Student: The target is the sporulation-specific cell division protein SsgB, from Streptomycetaceae.

Target sequence: MPVAVSRPISVTLPESPYPHTPVTGQLRFDPALPYGVGLAFPPRRPGDQDIVWWFGRDLLAEGRHTPSGEGDVRVAPGADGRILVTLGSRTDRAVISAPAETVNAFLADTFAEVPPGTESAHLDLDPGLARLLA

Starting minibinder sequence: SKHPYLSNVNSPEDLIQFNIFLFFNKLYKKIDKADEEEKKEIEKELDEYYNILKEKFEEVSPYVEELYKEVKEKLKQ

Folding the sequences together gives this model.
């Protein structure tokens, strides 16, 4: 039975006031939701929930090699072993610079649990999903 | 058609619906490079998944119905 994958990741925000200050986030993958990955950050205030961005696993994988995506999420290779994840609109966006090595290790773990092209066989289509979609 | 990949979601329902979107979108994109035999496999996978959704829910959302129809129409092209 495949298991959830998570991995801490140290990123920078090149368009922020502090473009070199690392921020620790977390990459997340749930095999029951096998088409997506999450990028989570701690909230600004204690007691608030994590800020989680979800986007396609395929988008992250392809964006390592060639600029990919459109609109609200884009992933592209950056300089010096970085991967650039752009979130949000053109007028209100965040650019996240992530180490390619960590992204690659995370994706490799997700591919071992749910190989690309097999995602539909790993979807949880049982009563839990039914209750959430009803 | 091309869809945004972003979902800034904080609820279980939104995550599940986003994953269902990603399923349909992946099949939609696969059609562009598919030969006739691959299109038959894509349609089989599409219909099997859609039928499971219909069996588990008395009513599938209009958004999911629209996604299903878009993939079916593209397969006929």
């Amino acid at each position: 039975m495949p298991v959830a994958v998570s991995r801490p990741i140290s990123v920078t925000l090149p368009e922020s006031p502090y473009p070199h200050t690392p921020v620790t986030g977390q990459l997340r993958f749930d095999p029951a939701l096998p088409y997506g990955v999450g990028l989570a950050f701690p909230p600004r205030r204690p007691g608030d929930q994590d800020i989680v961005w979800w986007f396609g696993r395929d988008l992250l994988a392809e964006g390592r090699h060639t600029p990919s995506g459109e609109g609200d999420v884009r992933v592209a290779p950056g300089a010096d072993g970085r991967i650039l994840v752009t979130l949000g609109s053109r007028t209100d966006r965040a650019v996240i610079s992530a180490p390619a090595e960590t992204v690659n290790a995370f994706l490799a773990d997700t591919f071992a649990e749910v190989p690309p092209g097999t995602e539909s066989a790993h979807l949880d289509l049982d009563p839990g999903l039914a209750r959430l979609l009803a | 058609s091309k869809h945004p990949y972003l979902s800034n979601v904080n609820s279980p329902e939104d995550l599940i619906q986003f994953n269902i979107f990603l399923f349909f979108n992946k099949l939609y994109k696969k059609i562009d490079k598919a030969d006739e035999e691959e299109k038959k496999e894509i349609e089989k996978e599409l219909d099997e998944y859609y039928n499971i959704l219909k069996e588990k829910f008395e009513e599938v959302s209009p958004y999911v119905e629209e996604l299903y129809k878009e993939v079916k129409e593209k397969l006929k092209q």

Tutor: Every structure and effect discussed here is a prediction, and none rests on a binding measurement.

Student: What happens when the binder changes from L to Y at position 22 and K to R at position 26?

Tutor: Predicted binding is essentially unchanged, so the starting design remains the baseline. In the binder's first helix, Y22 keeps L22's contact with target Y35 but loses target G56. R26 preserves the salt bridge to target E119, while giving up target D58 and Y35. The binder shifts, and new contacts elsewhere may offset these losses.

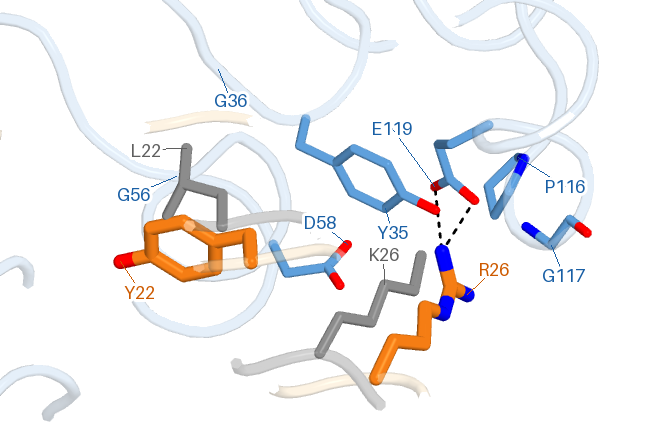
K to R at position 26 and L to Y at position 22, with old side chains gray, new ones orange, and target residues including Y35, G56, D58 and E119 blue. Each close-up shows one of several predicted models, with close polar atoms joined by dashes; the discussion ignores those that don't recur across predictions.

Student: Suppose L to Y at position 22 comes with I to Y at position 16?

Tutor: Predicted affinity again stays about level, and the baseline stands. On the first helix, I16 lies against target L129 and L133, whereas Y16 meets L129 and L132. Binder Y22 retains both target Y35 and G56. The larger rings seem to fit without adding much.

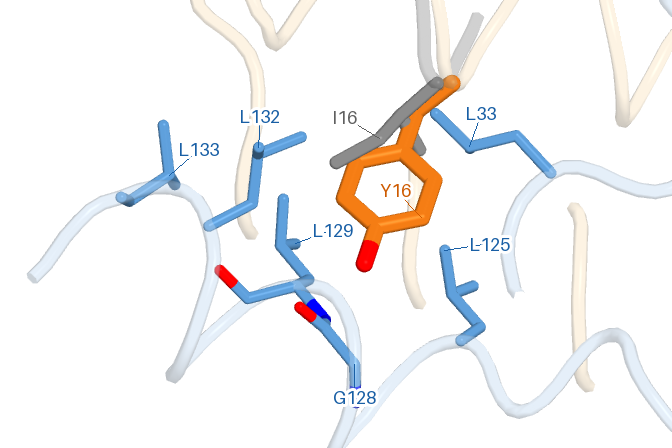
I to Y at position 16, near target L129, L132 and L133.

Student: How about I to V at position 16 with F to D at position 23?

Tutor: This mutant is far less likely to bind, by the model, and has no reliable placement. In the baseline, I16 touches target leucines and F23 rests against target Y35. Shortening one hydrophobic side chain and making the other charged could undermine that packing, but the two effects cannot be separated.

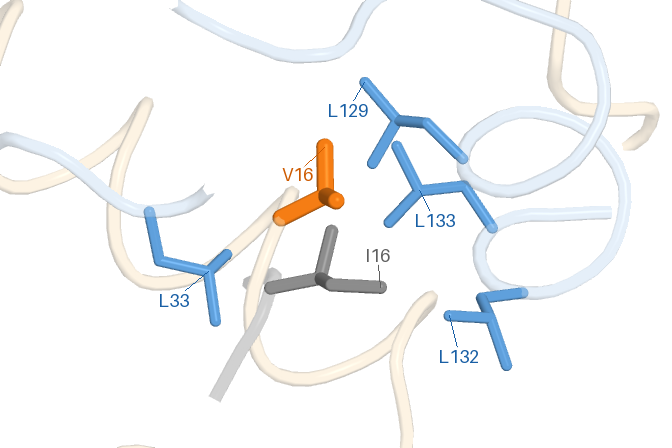
I to V at position 16, overlaid on the baseline's pose beside target L33, L129 and L133.

Student: What does Y to H at position 5 do?

Tutor: Predicted binding is reduced, and the binder's position becomes uncertain. Y5, in the binder's opening loop, only grazes the target around W54, E70 and V73, so its contacts do not readily explain the loss.

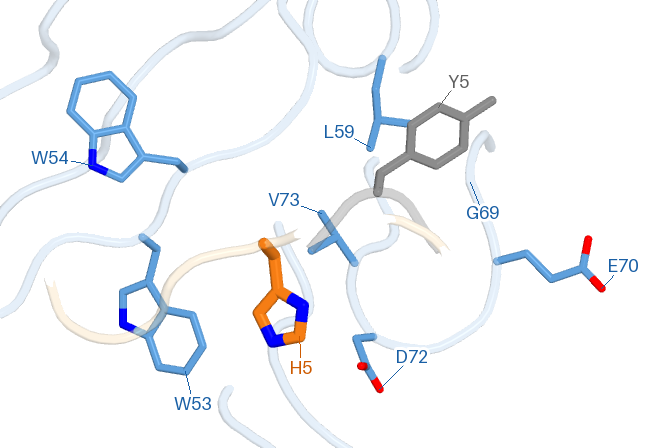
Y to H at position 5, superimposed on the baseline's pose near target W53, W54, E70 and V73.

Student: And N to F at position 19?

Tutor: Predicted affinity falls sharply, with no dependable pose. N19, on the first helix, touches target L33 and hydrogen bonds to the backbone of target Y35. Phenylalanine cannot make that bond, and its bulk may crowd a site suited to a polar group.

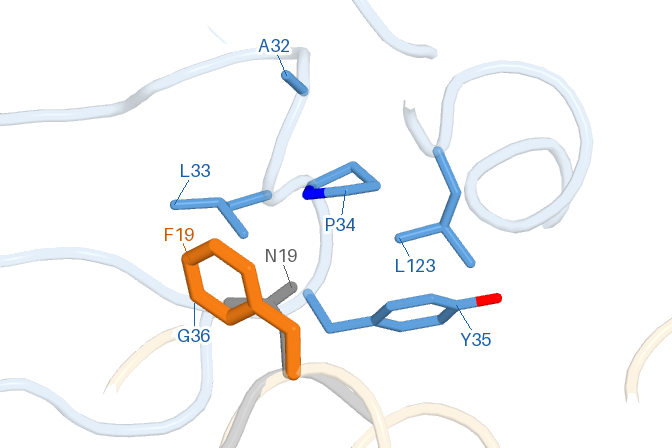
N to F at position 19, placed on the baseline's pose among target L33, Y35, G36 and L123.

Student: What about N to E at position 19?

Tutor: Predicted affinity rises greatly, and this mutant becomes the baseline. E19 hydrogen bonds to the backbone of target G36 as well as Y35, and its packing extends from target L33 to Y35 and L123. The binder also shifts, bringing its I16 and I20 against target L125. The gain may owe as much to this new seating as to glutamate itself.

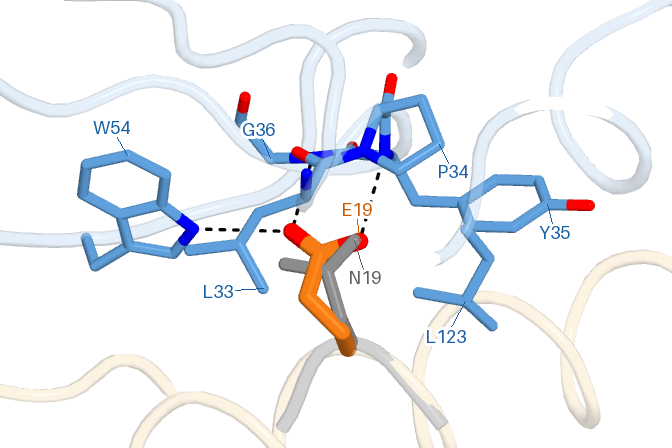
N to E at position 19, with target L33, Y35, G36 and L123.

Student: From there, what follows from N to E at position 10 and F to L at position 23?

Tutor: Predicted binding is improved, and both replacements join the baseline. In the opening loop, N10's hydrogen bond to target Q49 disappears, and E10 finds no lasting partner. L23 sits against target Y35 as F23 did, so that contact needs no ring. Binder K26 regains its salt bridge to target E119, and binder V9 reaches target L133. These may help, though neither replacement can be credited alone.

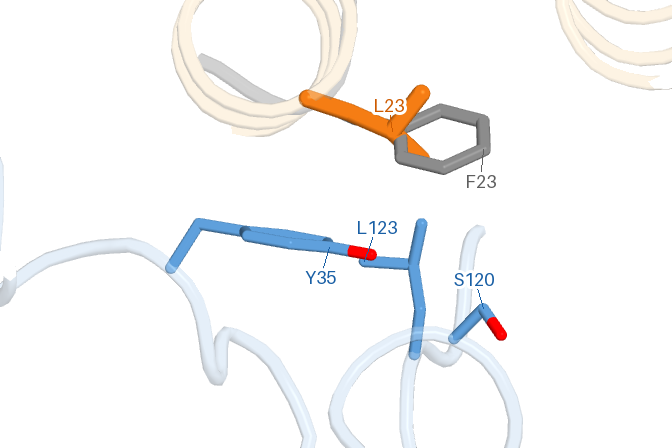
F to L at position 23, beside target Y35, S120 and L123.

Student: What if we go back from E to N at position 19?

Tutor: Predicted affinity rises, so the baseline returns to N19 while keeping E10 and L23. Asparagine now makes the same contacts as glutamate, including the bonds to the backbone of target Y35 and G36. Binder I16 gains target A130, and binder F57 gains target P127. The contacts at position 19 do not explain the rise, but a negative charge is evidently unnecessary there. The preferred residue seems to depend on the surrounding sequence and pose.

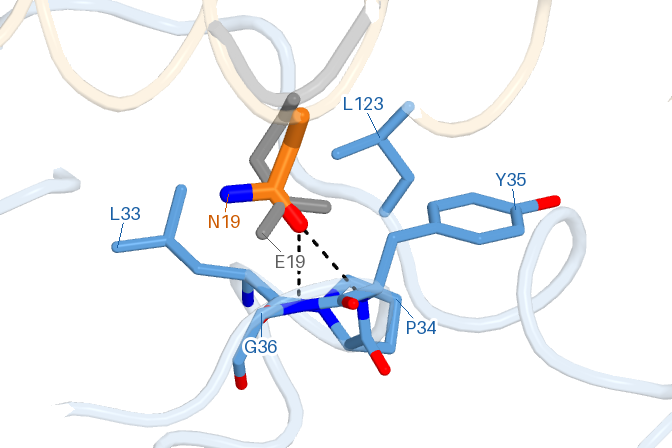
E to N at position 19, with target L33, Y35, G36 and L123.

Student: How does the binder fare with P to I at position 12 and L to I at position 23?

Tutor: Predicted binding is greatly reduced, and neither is kept. P12, early in the first helix, rests against target A130, whereas I12 only brushes target L33. I23 still meets target Y35, but the binder moves, and its N19 loses the bond to target G36. Either replacement might be unsettling the helix's placement.

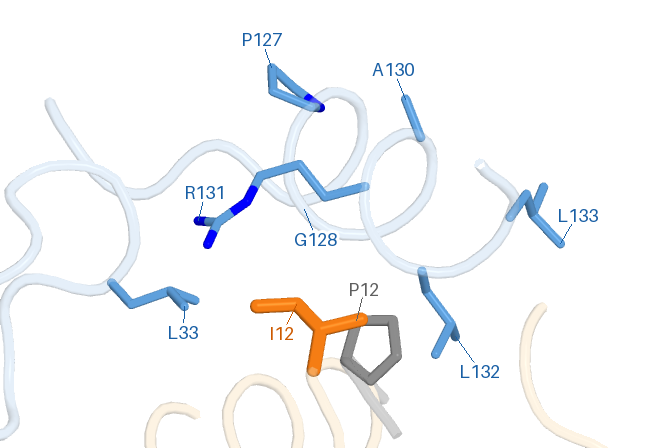
P to I at position 12, near target L33, A130 and R131.

Student: And S to T at position 7 together with L to K at position 23?

Tutor: By the model, this mutant is more likely to bind, and it becomes the baseline. T7 keeps the loop's contact with target W53 and adds a hydrogen bond to the backbone of target V52. K23 still lies along target Y35, and now hydrogen bonds to it and to target S120, a combination that suits lysine's long stem and polar tip. Binder S1 and H3 also gain bonds to the backbone of target D72. The added bonds plausibly help, but the credit belongs to the pair.

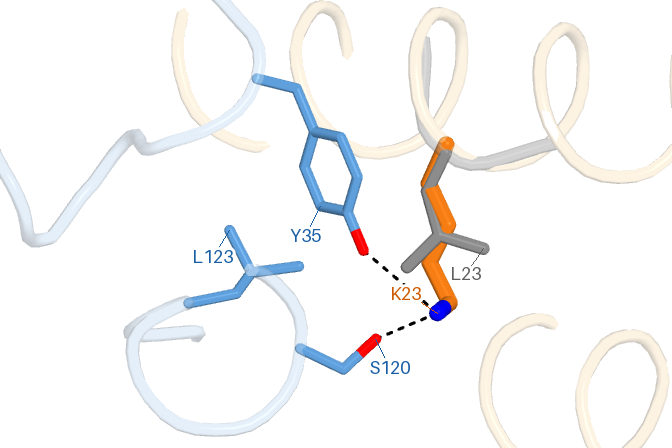
L to K at position 23, beside target Y35, S120 and L123.

Student: What comes of I to L at position 16 and F to L at position 18?

Tutor: Predicted affinity falls steeply. I16 spans target L125, P127 and A130, while L16 reaches only L125. Along the same helix, F18 covers target W54 and F55, while L18 retains only W54. The binder's opening loop also loses bonds to target D72. Both positions stay hydrophobic, which suggests that shape matters at one or both.

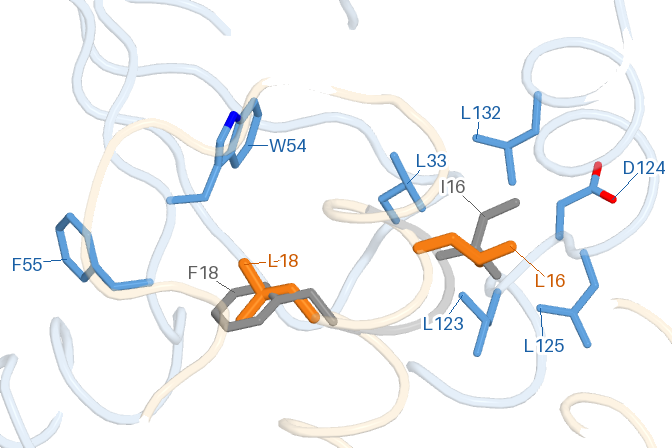
I to L at position 16 and F to L at position 18, with target W54, F55 and L125.

Student: What about L to I at position 22?

Tutor: Predicted binding is reduced. I22 keeps target Y35 but loses target G56, and binder K23, K26 and E45 lose polar links to target Y35, E119 and S120, respectively. An earlier Y22 mutant loses G56 with little net effect, so that alone may not be the cause. Isoleucine's branching near the backbone may disturb the neighboring contacts.

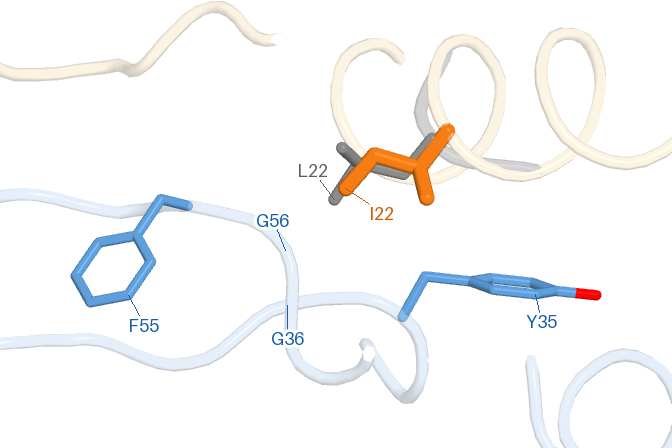
L to I at position 22, near target Y35 and G56.

Student: And P to E at position 4?

Tutor: Predicted binding is about unchanged, so the baseline keeps P4. The proline hardly meets the target, whereas E4 hydrogen bonds to the target backbone from E70 through V73. However, its negative charge sits near target E70 and D72, and binder S1 and H3 lose contacts. Those costs may cancel the benefit of the new bonds.

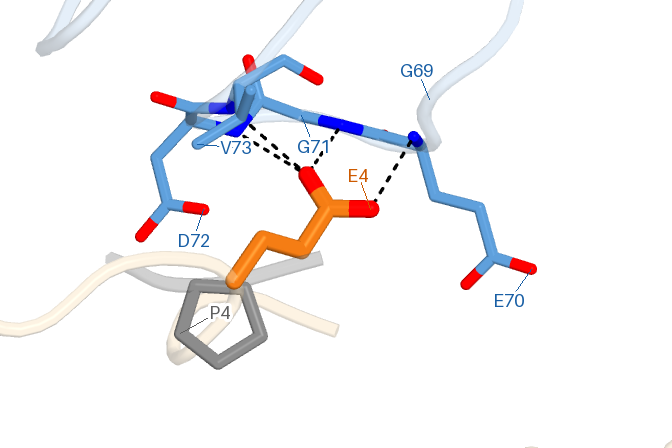
P to E at position 4, alongside target E70, G71, D72 and V73.

Student: What happens with Y to N at position 49 and I to V at position 52?

Tutor: The model makes this mutant less likely to bind. On the binder's second helix, Y49 covers target L123 and L125, but N49 merely skims L125. V52 keeps I52's contact with target L125, while binder E45 loses its bond to target S120. Losing the ring's hydrophobic cover is a plausible cause, although the smaller valine may contribute.

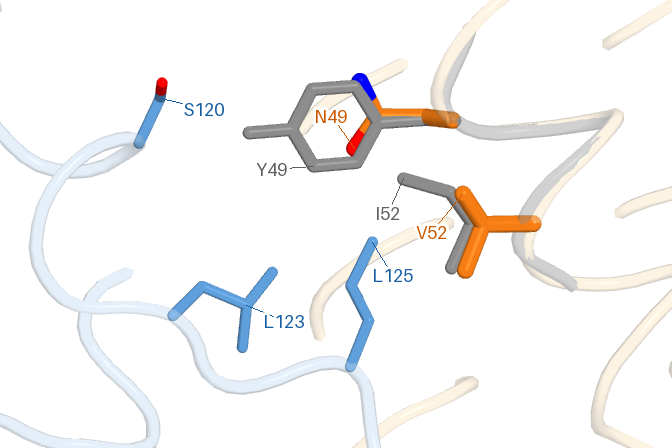
Y to N at position 49 and I to V at position 52, with target S120, L123 and L125.

Student: How about P to A at position 4 with F to M at position 18?

Tutor: Predicted affinity falls. Like P4, A4 makes only glancing contact. M18 holds target W54 but loses target F55, as L18 did, and binder S1 and H3 lose contacts too. This points toward a preference for phenylalanine at position 18, though neither mutant changes that position alone.

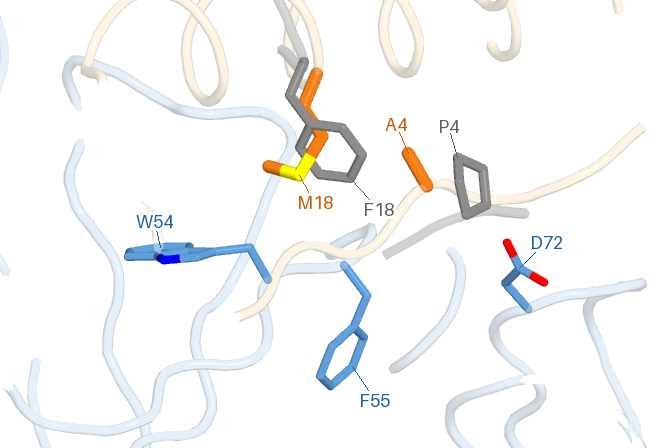
P to A at position 4 and F to M at position 18, near target W54, F55 and D72.

Student: What does K to Y at position 26 do?

Tutor: It leaves predicted affinity roughly where it is, and the baseline stays. Y26 trades K26's salt bridges to target D58 and E119 for packing against target Y35. Binder K29 forms salt bridges with target D58 and E62, which may compensate.

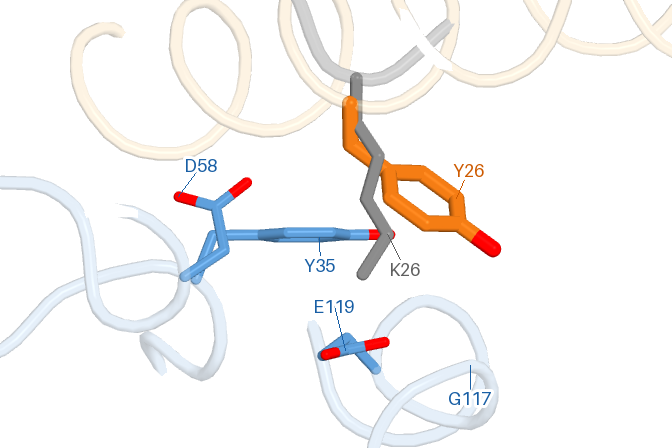
K to Y at position 26, with target Y35, D58 and E119.

Student: Which design comes out best overall?

Tutor: It is the baseline carrying S to T at position 7, N to E at position 10 and F to K at position 23, with position 19 back at asparagine. Its predicted binding is greatly improved over the start, and its interface is modelled with confidence.

Final sequence: SKHPYLTNVESPEDLIQFNIFLKFNKLYKKIDKADEEEKKEIEKELDEYYNILKEKFEEVSPYVEELYKEVKEKLKQ

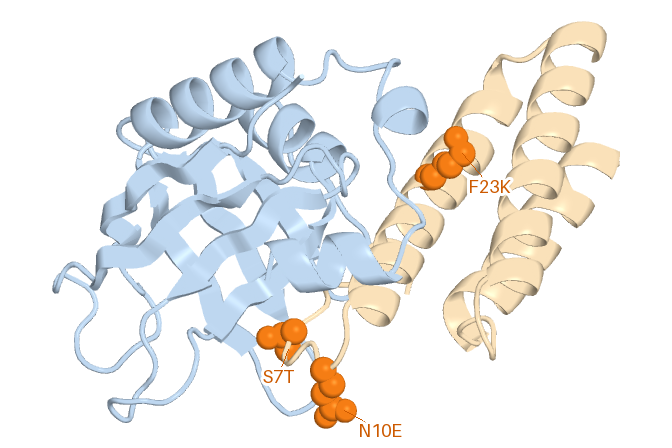
The whole final complex, with the target pale blue, the binder pale orange and the side chains that differ from the start as orange spheres.

Student: So what does this target want from a binder?

Tutor: The predictions favor a first helix seated around target Y35. Binder position 19 suits a polar side chain that can bond to the backbone of target Y35 and G36, either asparagine or glutamate depending on context. Nearby, they favor L22 for packing and K23 for packing combined with hydrogen bonds. Binder K26 pairs with target D58 and E119, although arginine and tyrosine appear tolerated.

They also favor well-fitted hydrophobic side chains: binder F18 against target W54 and F55, and binder I16, I20, Y49 and I52 around target L125. In the opening loop, binder H3, L6 and T7 hydrogen bond to the target's backbone, while binder Y5 rests against target W53 and V73.

The predictions argue directly against phenylalanine at binder position 19, isoleucine at 22 and histidine at 5. Paired replacements cast less specific doubt on isoleucine at 12 or 23, valine or leucine at 16, aspartate at 23, and removing the rings at 18 or 49. Extra hydrogen bonds bring no clear predicted gain when they come with a negative charge beside target E70 and D72.